User: The target is an immunity protein 35 domain-containing protein from Actinomadura.

Target sequence: MDRCAGPLRHDLQAHPLDRPEAWRRADAWYTRTTGGRPVLLSVESFDHGFIARPAIPPPEAPDHVLIIDRDTAALTLWPAYATDTLATQYGRYRRGEL

Starting antibody Fv, numbered sequentially along each chain: VH: EVQLQQSGAELVKPGASVKLSCTASGFTFTIYFMHWVKQRPEQGLEWIGRIIPVSGTTKYDPKFQGKATITADTSSNSAYLQLSSLTSEDTAVYYCSRDDSMLALEYWGQGTLVTVSA VL: DIQMTQSPSSLSASLGGKVTITCKASQDIHNELAWYQHKPGKGPRLLIHYASRLEPGIPSRFSGSGSGRDYSFSISNLEPEDIATYYCLQDITRSTFGGGTKLEIK

A model of the two together, with the target as the first chain:
Amino acid sequence: MDRCAGPLRHDLQAHPLDRPEAWRRADAWYTRTTGGRPVLLSVESFDHGFIARPAIPPPEAPDHVLIIDRDTAALTLWPAYATDTLATQYGRYRRGEL
Amino acid sequence: EVQLQQSGAELVKPGASVKLSCTASGFTFTIYFMHWVKQRPEQGLEWIGRIIPVSGTTKYDPKFQGKATITADTSSNSAYLQLSSLTSEDTAVYYCSRDDSMLALEYWGQGTLVTVSA
Amino acid sequence: DIQMTQSPSSLSASLGGKVTITCKASQDIHNELAWYQHKPGKGPRLLIHYASRLEPGIPSRFSGSGSGRDYSFSISNLEPEDIATYYCLQDITRSTFGGGTKLEIK
């Protein structure tokens, strides 16, 4: 699965992502992953970005969620941990501790 | 046209339970989130929680954990709020609202008055 | 938990005047803040989302600004229909309303 921000994201890093743009990027990733079938997403903000969580996990990516970095727009795939756990682990990941 | 029709006013006794309803029309119920909000004149607005109707997944403000139970029935396009062990502090107007895709509670029901009186 | 401190709790102003209401968050909420108008007997009305984005059909005399933890909402050219209670709402991980500001026009 593609876990990296695309080249277009590099051109837009003049300011942080907002939640609607994070949703659009997560929606595009899941739509590509399912071959066009829509996936209803809950998008939650945290200090370093956004957690996109499927309301119904798709079989193509079960038990996972997507994190979109607020500053870099990087997309990474994570186990579907609780939001507080994801926020902590992602902070460690950003610092190079994972 | 988006509409959220709430059930009628309730007069209930302390210690009882009540279940309020919110019936949606004018949109595809299964692809939105439904919220409940409590309004008391002196306390303002308080978010109770929300449900994702298609999965039944809920989230609550800690103040309402154990007090409120939110459910949904996708076959009737309805969300419900059950309040248990009622006290005078539960006397309020209760609103349902639809999460407007990204960040906003744009559409609201008319409110349901619950009065808890001995 | 994110706490929202809304000030002032009540406000009195003249027709045609301008008022400003503030909300301060306990942590950075990244502009994820909305402003609502609430009148008795009606559900709240969304005016502004994402700190500064005016909803369709809302007059431009309503405005919002801010970033980080500090947000402001203003009404210019006050009209009688602006008598209401105003609330901010943050929606990062769990929704939290500000305490509200009751606006009266003298």

Model: All structures and binding effects discussed here are computed predictions, not measurements.

User: What happens with VL E32T and VL T93N together?

Model: This variant ranks far worse. In CDR-L1, VL E32 forms a salt bridge with target R19 and a hydrogen bond to S45, while VL T93 in CDR-L3 only grazes target E44. The variant has no reliable pose. A short, neutral threonine cannot keep the salt bridge, a plausible cause, but the two edits are not separated.

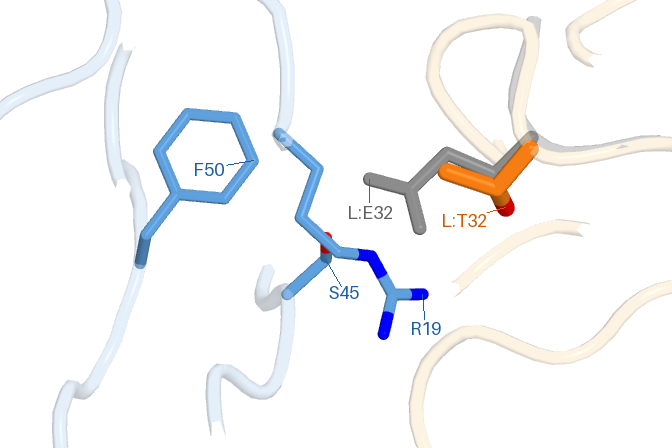
VL E32T overlaid on the parent pose near target R19, S45 and F50, with the old side chain gray, the new one orange and target residues blue. Dashes in these pictures mark polar contacts in a single prediction; a bond that most other predictions lack is treated as absent in the text.

User: And VH F29Y, in CDR-H1?

Model: It is expected to hurt badly. VH F29 has no lasting contact with the target, so contacts do not explain why the pose becomes uncertain. The added hydroxyl may disturb the packing beneath the loop.

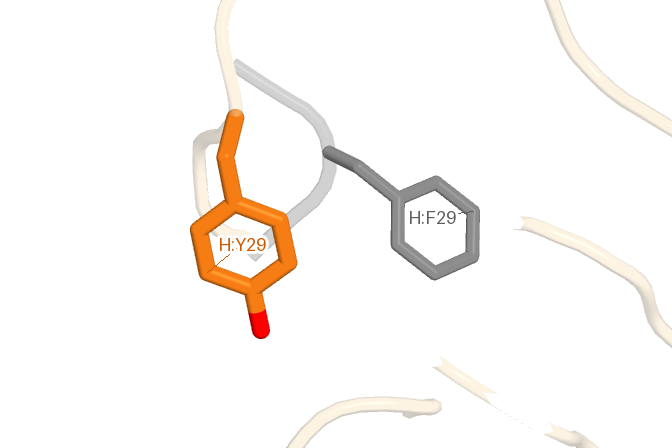
VH F29Y, with no target residue near enough to draw.

User: How about VH V54G with VH L103G?

Model: The pair ranks worse. VH V54 in CDR-H2 rests against target I56, and VH L103 in CDR-H3 against target R19. Glycines remove both side chains and loosen the loops, which may be why no clear pose emerges. Either edit could be responsible.

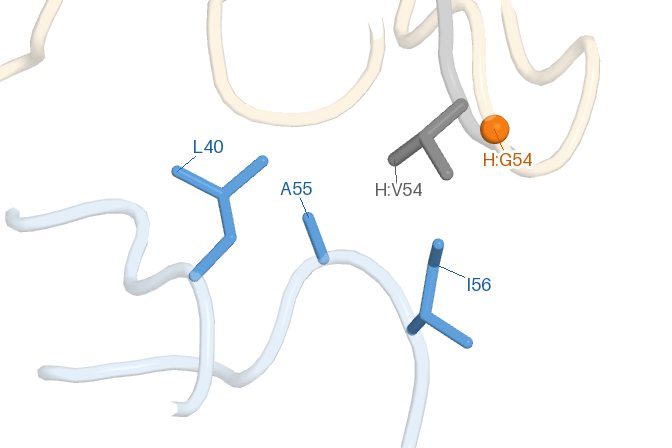
VH V54G beside target L40, A55 and I56.

User: What does VL D91G do?

Model: It ranks far worse. The backbone of this CDR-L3 residue hydrogen-bonds to target R19, and the variant cannot be placed with confidence. Glycine could still offer that backbone bond, so the aspartate probably shapes the loop or supplies useful negative charge near the arginine.

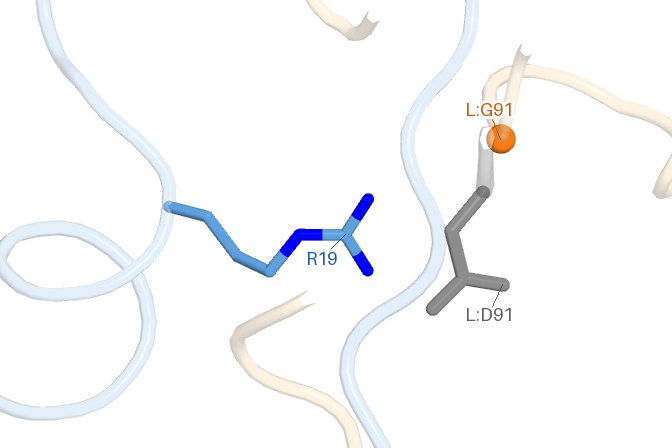
VL D91G beside target R19.

User: And its neighbor, VL I92Y?

Model: This edit is expected to help, and the variant becomes the parent sequence. Isoleucine packs against target S45. Tyrosine keeps that contact, reaches F46 and hydrogen-bonds to the backbone of F46 and D47. A ring with a polar tip seems well suited to this target loop.

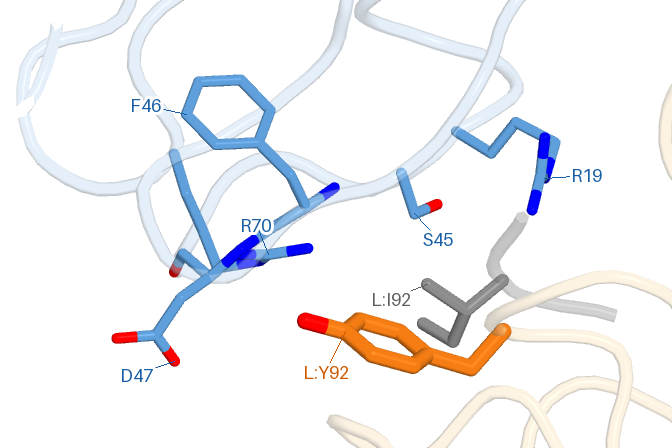
VL I92Y with target R19, S45, F46, D47 and R70.

User: What about VL H30Y, in CDR-L1?

Model: It ranks about the same, so the parent sequence stays. Histidine hydrogen-bonds to target D47 and lies against R70, whereas tyrosine packs on both without that bond. Elsewhere, VH S101 gains a hydrogen bond to the backbone of target L41. The gains and the loss may cancel.

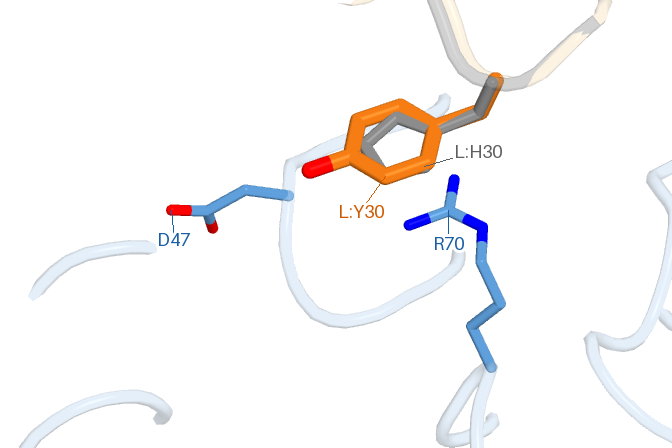
VL H30Y beside target D47 and R70.

User: How does VH S55T fare?

Model: It ranks worse. This CDR-H2 serine just brushes target A55 and I56, and threonine packs against both. The added contact does not account for the result, though a branched side chain might strain the loop.

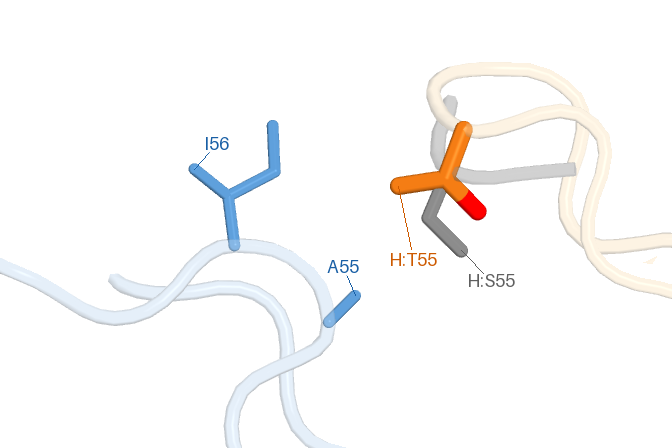
VH S55T beside target A55 and I56.

User: What if VH F33Q is combined with VL D91S?

Model: Together they are expected to hurt severely. VH F33 in CDR-H1 covers target L40 and S42, and VL D91 makes its backbone bond to R19. No dependable pose remains. Glutamine gives up a hydrophobic ring, and serine removes the aspartate, as VL D91G does, so both edits are suspects.

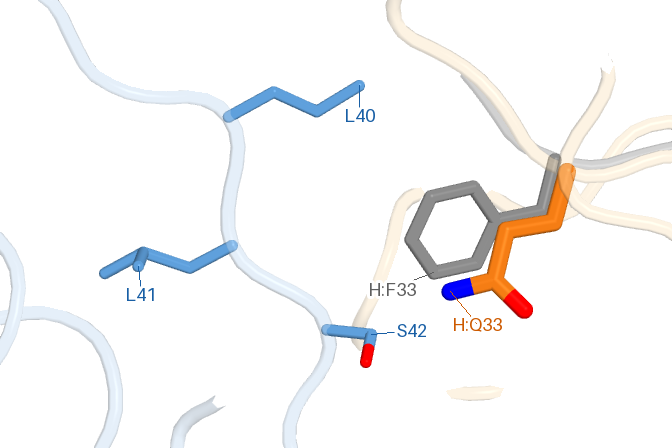
VH F33Q near target L40, L41 and S42.

User: And VH I31W with VL Y50K?

Model: That variant ranks far worse. VH I31 in CDR-H1 hardly reaches target L40, while VL Y50 in CDR-L2 packs on target D18. The new pose is too uncertain to interpret. Tryptophan may be too bulky, or lysine may be a poor substitute for the ring, but neither edit is isolated.

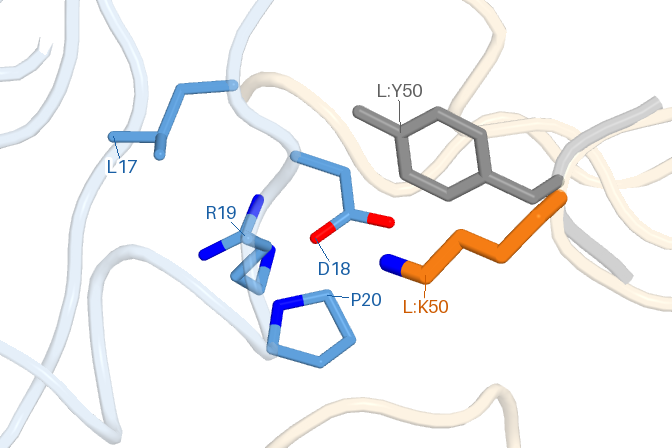
VL Y50K overlaid on the parent pose near target L17, D18, R19 and P20.

User: What comes of VL Y92R?

Model: It is expected to hurt. Arginine still packs on target S45 and F46, and adds a salt bridge with D47 and a backbone-to-backbone bond with S45. However, it loses tyrosine's hydrogen bonds to the F46 and D47 backbone. Those bonds and the rigid ring appear to be worth more than the charge pair.

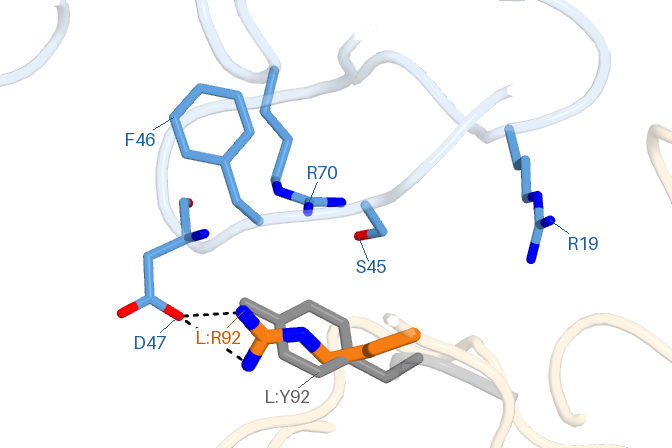
VL Y92R with target R19, S45, F46, D47 and R70.

User: What about VH I31R?

Model: It ranks better and joins the parent sequence. Both side chains only skim target L40, so local contacts do not explain the gain. VL Y50 picks up a hydrogen bond to the backbone of target R19, which may reflect a small shift in the pose.

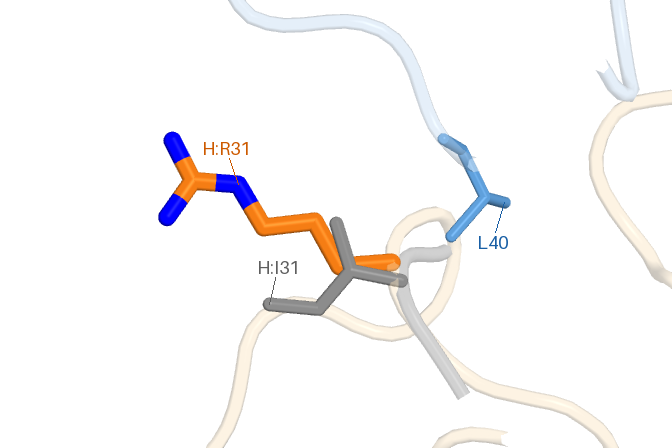
VH I31R beside target L40.

User: And VL E32P?

Model: This one ranks far worse. Proline cannot make glutamate's salt bridge with target R19 or its side-chain hydrogen bond to S45, and it may distort CDR-L1. As in the variant containing VL E32T, the pose is unresolved, suggesting that the glutamate is an anchor.

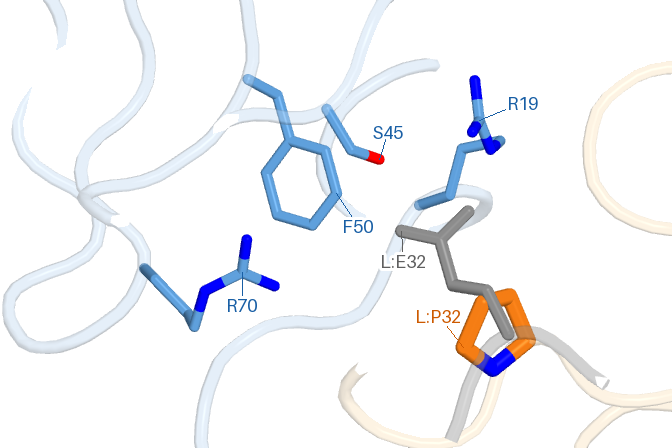
VL E32P overlaid on the parent pose near target R19, S45, F50 and R70.

User: What does VH M102V do in CDR-H3?

Model: It is expected to help, and it is carried forward. Valine packs on P20 and W23 in the target helix, just as methionine does, while VL Y50 loses a contact with P20. The contacts give no clear reason, but a less flexible side chain may settle there more readily.

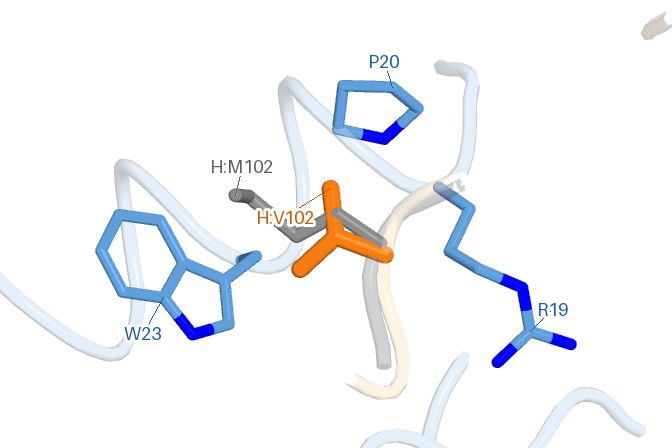
VH M102V with target R19, P20 and W23.

User: And VH V102H together with VL H30Y?

Model: The combination ranks better and becomes the parent sequence. VH H102 keeps target P20 and W23 and also reaches R19, perhaps because a flat ring fits well among them. VL Y30 again trades the hydrogen bond to target D47 for packing, and keeps R70. Its neutral result on an earlier parent sequence points toward VH V102H, though that edit is not tested alone.

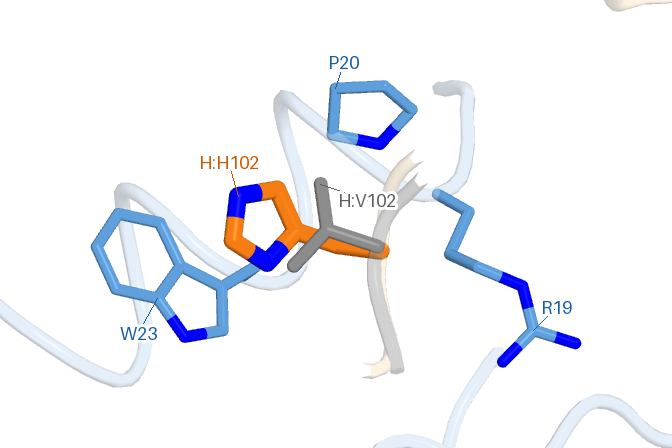
VH V102H with target R19, P20 and W23.

User: How about VL Y50R?

Model: It ranks worse, leaving the parent sequence unchanged. Tyrosine lies across target D18, R19 and P20 and hydrogen-bonds to the R19 backbone. Arginine keeps P20 and forms a salt bridge with D18, but gives up R19. Meanwhile, VL R53 loses its own bridge to D18, VH L103 loses P20, and VL E32 gains packing on R19. The new charge pair seems merely to replace an existing one, at the cost of the ring.

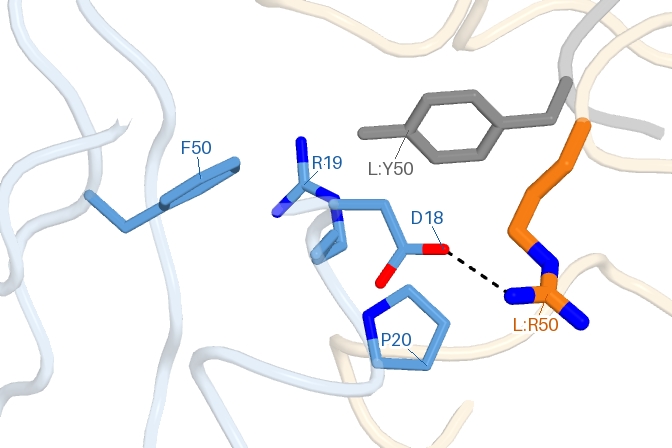
VL Y50R with target D18, R19, P20 and F50.

User: Which design is best overall?

Model: The one carrying VH I31R, VH M102H, VL H30Y and VL I92Y. It ranks far better than the start, and its predicted interface is confident.

Its sequence is: VH: EVQLQQSGAELVKPGASVKLSCTASGFTFTRYFMHWVKQRPEQGLEWIGRIIPVSGTTKYDPKFQGKATITADTSSNSAYLQLSSLTSEDTAVYYCSRDDSHLALEYWGQGTLVTVSA VL: DIQMTQSPSSLSASLGGKVTITCKASQDIYNELAWYQHKPGKGPRLLIHYASRLEPGIPSRFSGSGSGRDYSFSISNLEPEDIATYYCLQDYTRSTFGGGTKLEIK

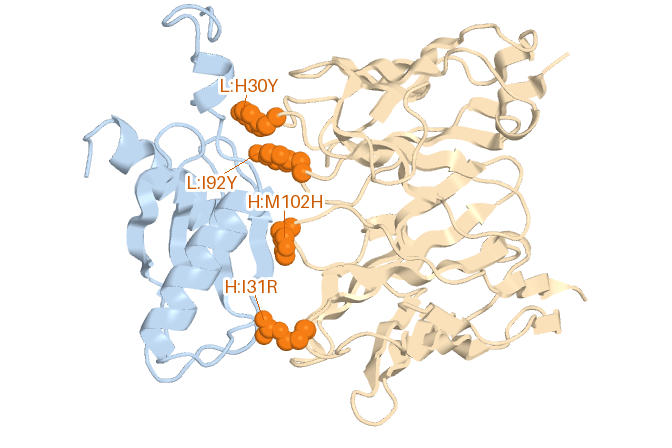
The final complex, with the target pale blue, the binder pale orange and side chains that differ from the start as orange spheres.

User: What does this target want from a binder?

Model: The predictions favor surrounding target R19, with the acidic side chain of VL E32 and backbone hydrogen bonds from VL D91, VL Y92 and VH S101. They favor rings on the nearby surfaces: VL Y50 over target D18 to P20, VH H102 against P20 and W23, and VL Y92 along S45 to D47.

VH F33 and VH V54 provide hydrophobic cover for target L40 and I56, and VH L103 for P20, although none is tested alone. VH K59 and VL R53 pair with target E44 and D18. Arginine is preferred over isoleucine at VH 31, and VL 30 accepts histidine or tyrosine.

The predictions argue against removing the acids at VL 32 and 91, trading the tyrosines at VL 50 and 92 for arginine to gain a salt bridge, or enlarging VH F29 or VH S55 even by one small group.